# Reading side-chain swaps in a minibinder for a DUF2218 protein

The target is a DUF2218 domain-containing protein from Alphaproteobacteria.

Target sequence: MTDMANRQQSHAAIATSNASRYLQQLCKHFAHKVEASFDERVGIVRFSIGDCRLLAEDAVLRLALDAPDAEKLVQLRDVVESHLVRFAFRETLSINWLPGGGGAGTLRSP

Starting minibinder: MSVAKLKEMALPYLASVAKKFGLSPDKAKDFKKSVLKFIEDNAYEAARKVAKEKGLKSIKDLSEEDQLEVVYDMLEEALIKDENDEPLEKAEQ

A model of the two together, with the target as the first chain:
């Protein structure tokens, strides 16, 4: 048995032309509650249950989550997704979470 | 432009958000009431901003499309400032 409680990662690539708008809205909302930093393309929100990294491309919003365990990763996904769908009140987002850190882009775990 | 019209224009978006967020009936009611109150309190100022951006002399010159832009601006601001996610702090243990 090789898998013990390890950090858990999940990522999503969300098709939208409003990626930067949603990134900034999400980061602005949480900046009053937790540590967050962002610009028009890149953001990080540091929840006590884990980190959410955001990358806004022209037609894609990329999210990468990193949590201490599986329970916290589920909570983190729920928090991030529920807020995104609220900010995206003008469209329907297709959000499909996959395991792992999302590959070699600018979004990666240290 | 009337505040009642702006609130009516916002209703479908509020219903969509509450449904997608899975709010309980009580929380959905409170969310809707809070956002409509925000609209009532801030509609004139938001309309002035849009009118200024469009080069209009008065908010009475706002087209229906411009009024929808006023609604969108207010909804975005209300959602950024929404404090109804306080369970987040308790869930971050």
């Amino acid at each position: 048995m090789t898998d013990m409680a390890n950090r858990q990662q999940s990522h999503a690539a969300i098709a939208t032309s409003n990626a930067s708008r949603y990134l900034q809205q999400l980061c602005k909302h949480f900046a009053h509650k937790v540590e967050a930093s962002f610009d028009e393309r890149v953001g990080i929100v540091r929840f006590s249950i884990g980190d959410c990294r955001l990358l806004a491309e022209d037609a894609v919003l990329r999210l990468a989550l990193d949590a201490p365990d599986a329970e916290k990763l589920v909570q983190l996904r729920d928090v991030v997704e529920s807020h995104l769908v609220r900010f995206a009140f003008r469209e329907t987002l297709s959000i499909n979470w996959l395991p792992g850190g999302g590959g070699a882009g600018t979004l990666r775990s240290p | 432009m009337s505040v009642a019209k702006l609130k009516e224009m916002a209703l479908p978006y509020l219903a969509s958000v509450a449904k997608k967020f899975g709010l309980s009936p009580d929380k959905a009611k409170d969310f809707k009431k809070s956002v409509l109150k925000f609209i009532e309190d801030n509609a004139y100022e938001a309309a002035r901003k849009v009118a200024k951006e469009k080069g209009l002399k008065s908010i009475k010159d706002l087209s229906e499309e411009d009024q929808l832009e006023v609604v969108y601006d207010m909804l975005e601001e209300a959602l950024i400032k929404d404090e109804n996610d306080e369970p987040l702090e308790k869930a971050e243990q």

All structures and binding changes here are computed predictions, not laboratory measurements.

## Helix 1, helix 3 and the adjoining loop

Binder Lys20, in helix 1, rests against target Val85 and hydrogen-bonds to the backbone of target Glu91. Does K20R hurt binding?

Result: No, predicted binding is essentially unchanged. Arginine keeps these contacts and adds a hydrogen bond to the backbone of target Ala88, but either long, positive side chain seems adequate. The starting design remains the running best.

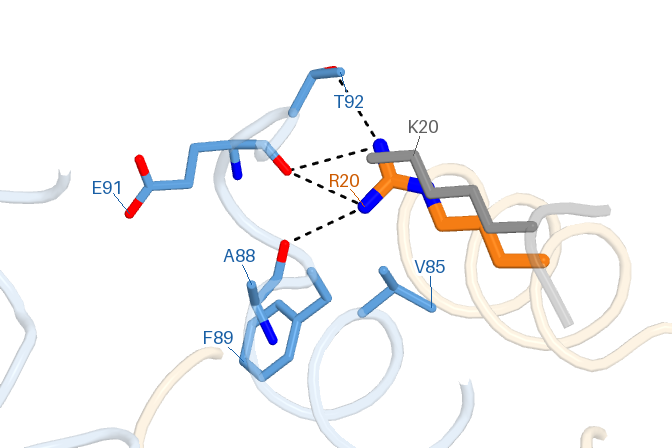
K20R near target Val85, Ala88 and Glu91, with the old side chain gray, the new one orange and target residues blue. Throughout, dashed lines are the polar contacts of just the one model drawn; only those that persist from model to model count as bonds in the text.

Binder Leu79, in helix 3, nestles against target Arg86, Phe87 and Phe89, and its backbone hydrogen-bonds to target His29. How does L79S affect the bound state?

Result: It is predicted to be destabilised. The mutant cannot be placed reliably on the target, probably because small, polar serine cannot cover the aromatic patch as leucine does.

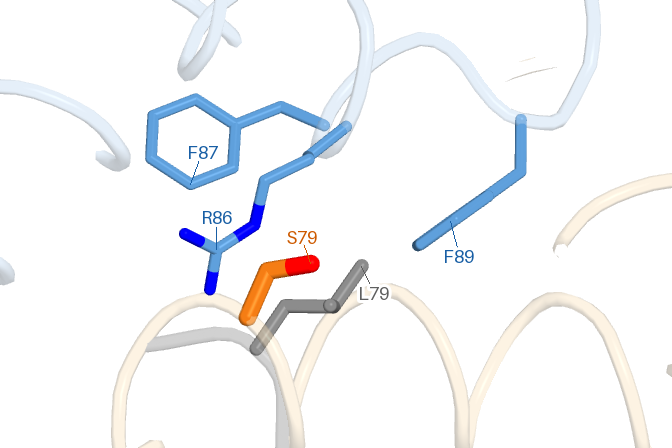
L79S beside target Arg86, Phe87 and Phe89.

Binder Tyr72, in helix 3, touches target Phe89 and Arg90. In the binder's loop, Asp85 hydrogen-bonds to target His29 and His83 and forms a salt bridge with target Lys33. Does combining Y72W with D85P raise, lower or preserve binding?

Result: It lowers predicted binding and leaves the pose uncertain. Proline cannot reproduce aspartate's polar contacts, and tryptophan may be too bulky, so either swap could be responsible.

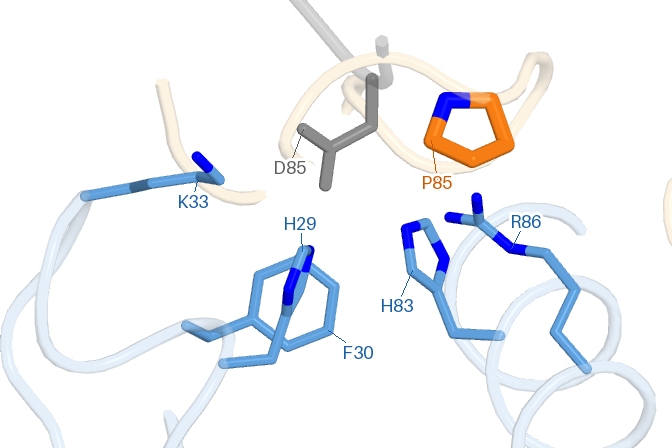
D85P overlaid on the earlier design's pose, near target His29, Lys33 and His83.

## Helix 4 and the end of helix 3

Binder Glu92, in helix 4, makes no lasting contact with the target. Is the E92I mutant a stronger binder?

Result: Yes, it is predicted to be far stronger, and it becomes the running best. Isoleucine settles against target Lys33 and Val34, while its backbone hydrogen-bonds to target Ser48. Elsewhere, binder Ile80 gains contacts with target His32 and Phe87, although binder Asp85 loses its salt bridge. A hydrophobic side chain here probably anchors helix 4 where glutamate preferred water.

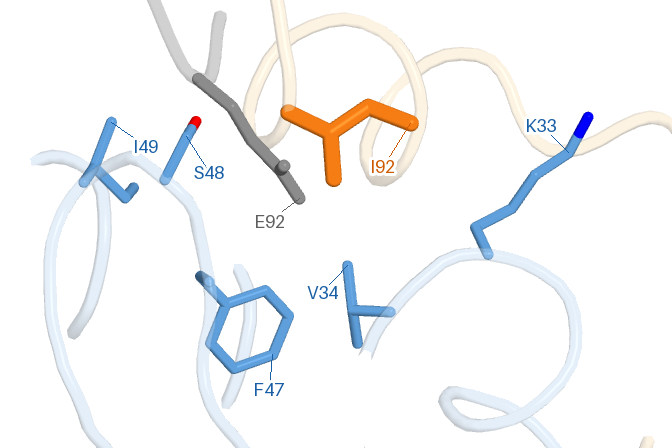
E92I with target Lys33, Val34 and Ser48.

Binder Ile80, in helix 3, lies against target Gln25, Lys28 and Phe87, and its backbone hydrogen-bonds to target His29 and His32. Would ordering I80H give you a better binder than the running best?

Result: No, a worse one is expected. Histidine touches target Gln25, His29 and Phe87, but binder positions 79 and 80 lose their backbone hydrogen bonds to the target. The flat, polar ring may seat the helix end less well.

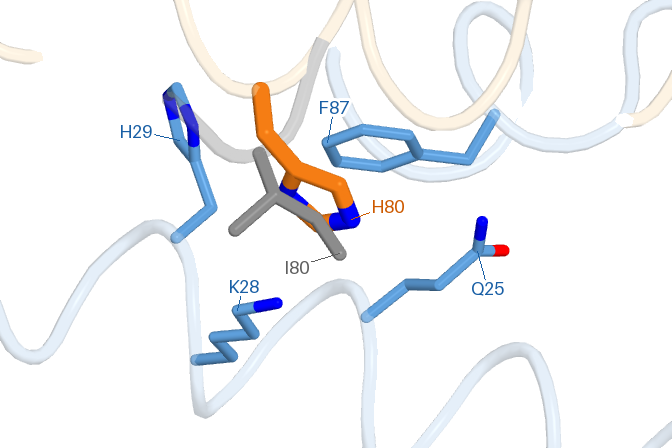
I80H among target Gln25, Lys28, His29 and Phe87.

## Around the target's Arg86 and Phe89

Target Arg86 is touched by Phe21 of the binder's helix 1 and forms a salt bridge with Asp82 of the binder's loop. Do F21E and D82L together hurt binding?

Result: Yes, predicted binding falls sharply, and no dependable pose emerges. Losing the nonpolar cover over the arginine, its charge partner, or both could explain this. The new glutamate evidently does not compensate.

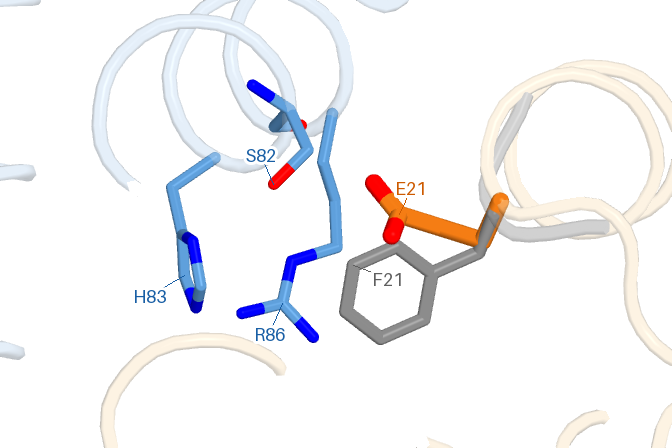
F21E superimposed on the earlier design's pose, beside target Ser82, His83 and Arg86.

The pair L79I and D82Q alters the binder leucine lying against target Arg86, Phe87 and Phe89, along with the binder aspartate paired with that arginine. What happens to the bound state?

Result: It is greatly destabilised in the prediction. Isoleucine keeps those neighbours but loses the backbone hydrogen bond to target His29, and glutamine holds no steady contact. Binder Lys20 also loses its hydrogen bonds to the target. Both the altered branching and the missing charge are plausible causes.

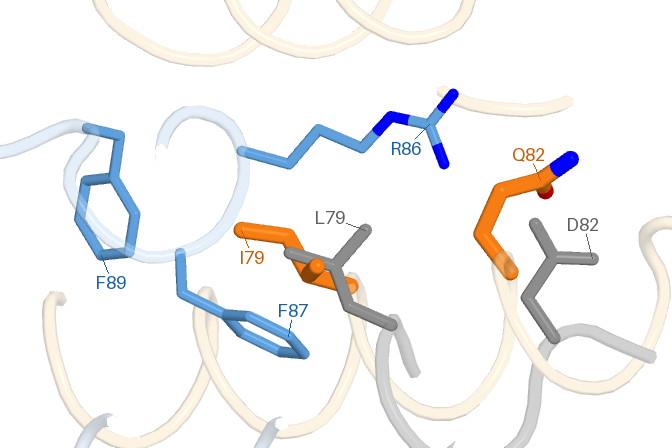
L79I and D82Q with target Arg86, Phe87 and Phe89.

Binder Tyr13, in helix 1, leans on target Phe89. Does Y13Q raise, lower or preserve binding?

Result: It lowers predicted binding greatly, leaving the binder without a reliable placement. Since this swap comes alone, it suggests that tyrosine's broad ring gives the phenylalanine support that flexible, polar glutamine cannot.

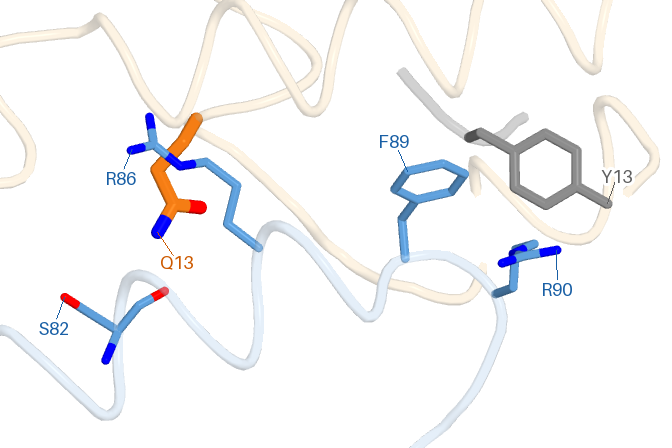
Y13Q laid onto the earlier design's pose, near target Arg86, Phe89 and Arg90.

While binder Tyr13 meets target Phe89, binder Leu88 in helix 4 touches target Phe30, Lys33 and Phe47. Is the mutant carrying Y13N and L88V a stronger binder?

Result: No, it is predicted to be weaker. Asparagine still reaches target Phe89, valine trades target Phe47 for His83, and binder Asp82 loses its salt bridge. Both swaps shrink the nonpolar surface on offer, which may outweigh new contacts from binder Ala91 to target Phe47 and Ile49.

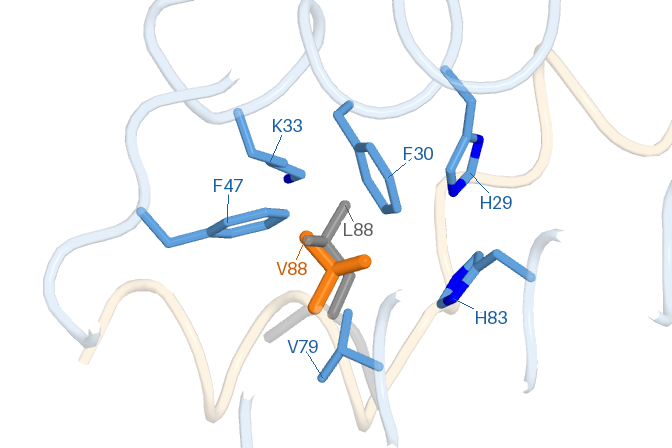
L88V among target Phe30, Lys33, Phe47 and His83.

## Beside the target's His29 and Phe87

Binder Ile80 sits against target Gln25, Lys28 and Phe87, whereas Glu83 in the binder's loop has no regular partner on the target. Would ordering I80L with E83N give you a better binder?

Result: No, a far worse one is predicted. Leucine touches only target His29 and Phe87, the backbone hydrogen bonds from binder positions 79 and 80 disappear, and asparagine stays unengaged. This hints that isoleucine's shape matters, though neither swap is tested alone.

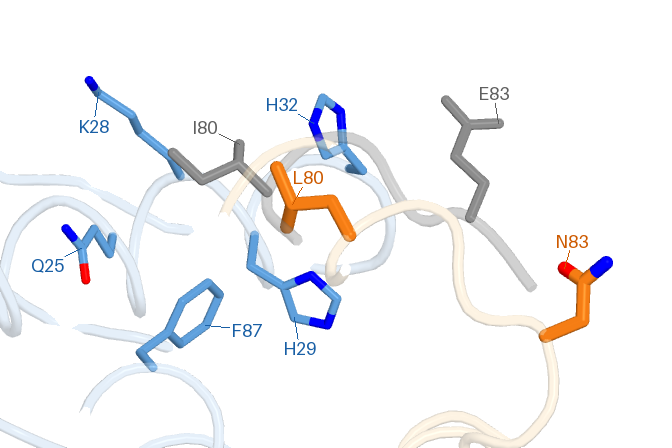
I80L and E83N with target Gln25, Lys28, His29, His32 and Phe87.

Binder Leu79 covers target Phe87 and Phe89 and also touches the target's positively charged Arg86. Does L79D hurt binding?

Result: Yes, predicted binding drops steeply, and the pose becomes unreliable. Burying a charge against aromatic rings probably costs more than the nearby arginine can repay. As with serine, the position also loses hydrophobic bulk.

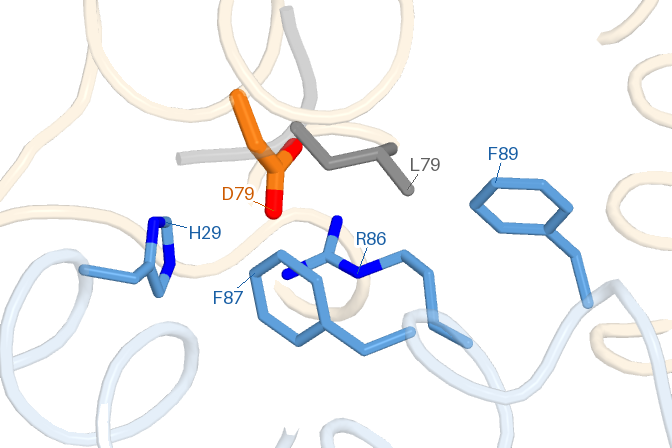
L79D overlaid on the earlier design's pose, with target His29, Arg86, Phe87 and Phe89.

## The target's Phe89 and Lys33 flanks

In the binder's helix 1, Ser16 only grazes target Phe89. Binder Lys20 touches target Val85 and, in the running best, hydrogen-bonds to the target backbone at Ala88 and Glu91. How do S16I and K20R together affect the bound state?

Result: It is predicted to be stabilised, and both swaps join E92I in the running best. Isoleucine presses against target Phe89, and arginine adds a hydrogen bond to the backbone of target Val85. Because K20R alone was neutral earlier, the added hydrophobic contact is the likelier cause, although that comparison used a different background.

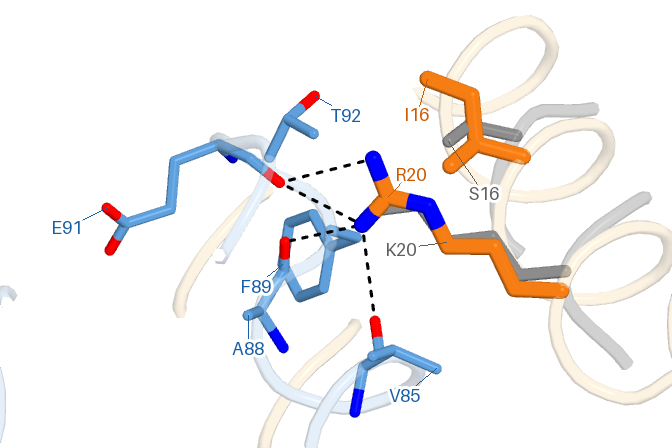
S16I and K20R beside target Val85, Ala88, Phe89 and Glu91.

Binder Leu75, in helix 3, touches target Phe89, and binder Glu89, in helix 4, now forms a salt bridge with target Lys33. Does combining L75I with E89D raise, lower or preserve binding?

Result: It raises predicted binding, and both swaps are carried forward. Each new residue keeps its predecessor's contacts. Binder Glu83 now reaches target His32 and Lys33, while some packing elsewhere is lost, including that between binder Leu79 and target Phe89. The loop may sit better, but neither swap can be credited alone.

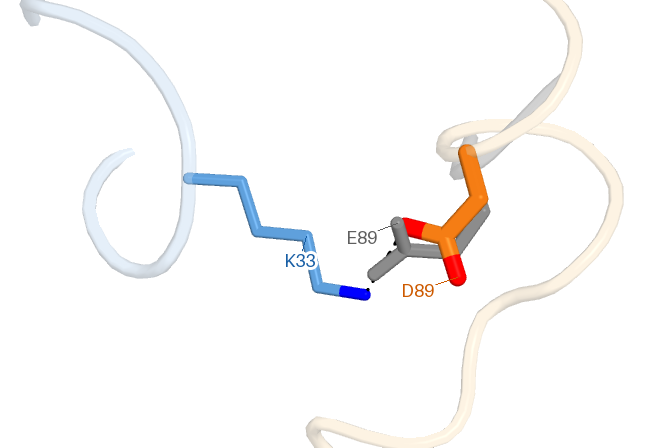
E89D next to target Lys33.

Binder Phe21 lies against target Arg86. Is the F21M mutant a stronger binder?

Result: Yes, it is predicted to be stronger, and it becomes the running best. Methionine touches the same arginine, so the contacts do not explain the gain. Its flexible, nonpolar chain may simply fit more comfortably.

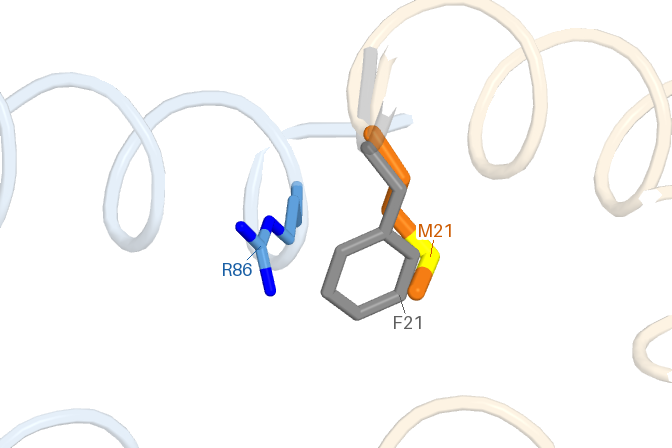
F21M next to target Arg86.

Binder Glu83 rests on target His32 and hydrogen-bonds through its own backbone to target Lys33. Would ordering E83K give you a better binder?

Result: No, an equivalent one is expected, so the running best keeps glutamate. Lysine makes the same contacts, suggesting that they depend on the backbone and side-chain stem more than on the charge at the tip.

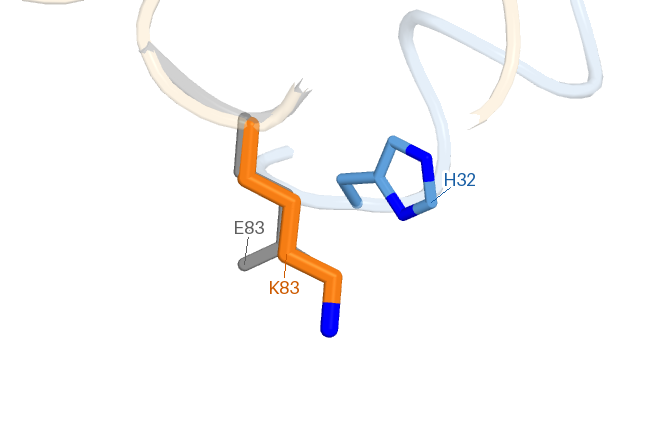
E83K beside target His32.

## Helix 3 opposite the target's Gln25

Binder Glu76, in helix 3, forms salt bridges with target Arg21 and Arg90, hydrogen-bonds to target Gln25 and touches target Phe89. Binder Asp89 pairs with target Lys33. Do E76M and D89Q together hurt binding?

Result: Yes, predicted binding is far weaker. Methionine lies against target Gln25, Phe87 and Phe89, while glutamine only brushes target Lys33. Both positions lose their salt bridges, and the one between binder Asp73 and target Arg21 goes too. Extra packing apparently cannot replace this charge pairing, though each swap's share is unknown.

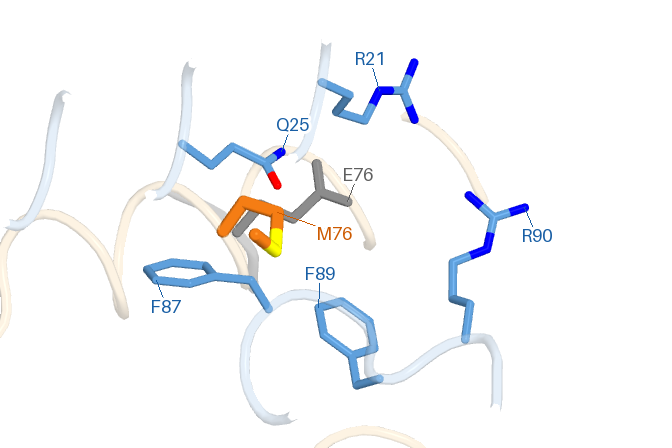
E76M among target Arg21, Gln25, Phe87, Phe89 and Arg90.

Binder Ile80 still touches target Gln25, Lys28 and Phe87, with its backbone bonded to target His29 and His32. What does I80Y do to the bound state?

Result: It is predicted to be strongly destabilised. Tyrosine lies against target Lys28, His29 and His32 but gives up target Gln25 and Phe87 and the hydrogen bond to His29. Binder Glu83 also disengages. Like histidine and leucine, tyrosine seems unable to reproduce isoleucine's fit.

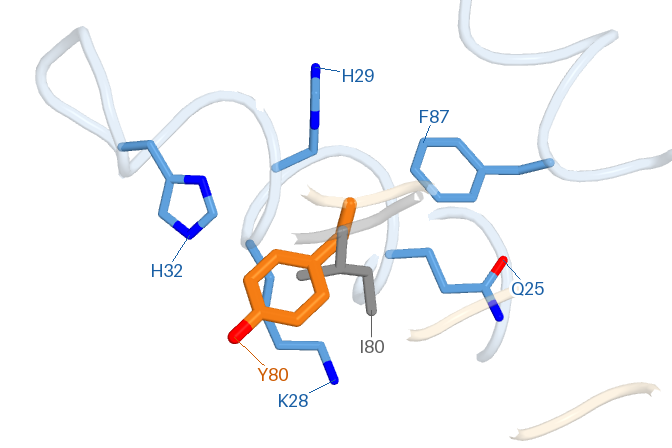
I80Y with target Gln25, Lys28, His29, His32 and Phe87.

## What this target wants from a binder

The overall best carries S16I, K20R, F21M, L75I, E89D and E92I, and is predicted to bind far better than the starting design, with a confidently modelled interface.

Final sequence: MSVAKLKEMALPYLAIVAKRMGLSPDKAKDFKKSVLKFIEDNAYEAARKVAKEKGLKSIKDLSEEDQLEVVYDMIEEALIKDENDEPLDKAIQ

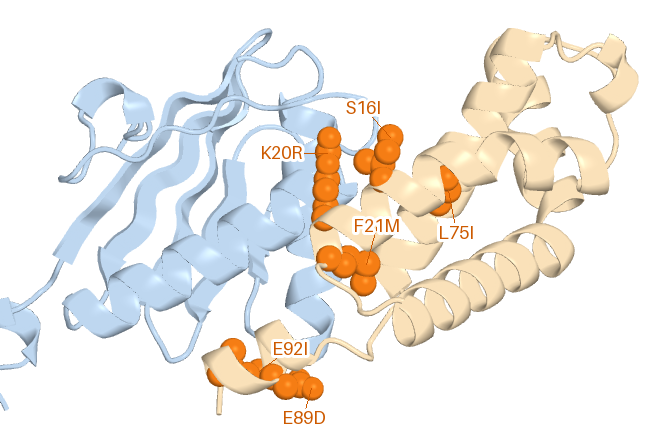
The final complex, with the target pale blue, the binder pale orange and side chains that differ from the start as orange spheres.

The predictions favor aromatic and hydrophobic side chains around target Phe89, supplied by binder Tyr13, Ile16, Val17, Tyr72 and Ile75. Beside target Phe87 they favor binder Leu79 and Ile80, which combine close packing with backbone hydrogen bonds. Methionine suits binder position 21 against target Arg86. In helix 4, binder Leu88 covers target Phe30 and Phe47, while Ile92, the binder's largest predicted gain, reaches target Val34.

Around these patches, the favored design sets binder Asp73, Glu76 and Asp89 opposite the target's basic side chains and keeps Asp82 and Asp85 in its own loop. Binder position 20 accepts lysine or arginine to reach the target backbone, and binder position 83 tolerates either glutamate or lysine.

The predictions argue against small polar residues at binder positions 13 and 79, and against rings at position 80. Removing the interface's acidic residues also looks risky, although that evidence comes from paired swaps. Even leucine and isoleucine should not be assumed interchangeable: mutants exchanging them at binder position 79 or 80 fare far worse in the predictions, while the one doing so at 75 fares better, each alongside another swap.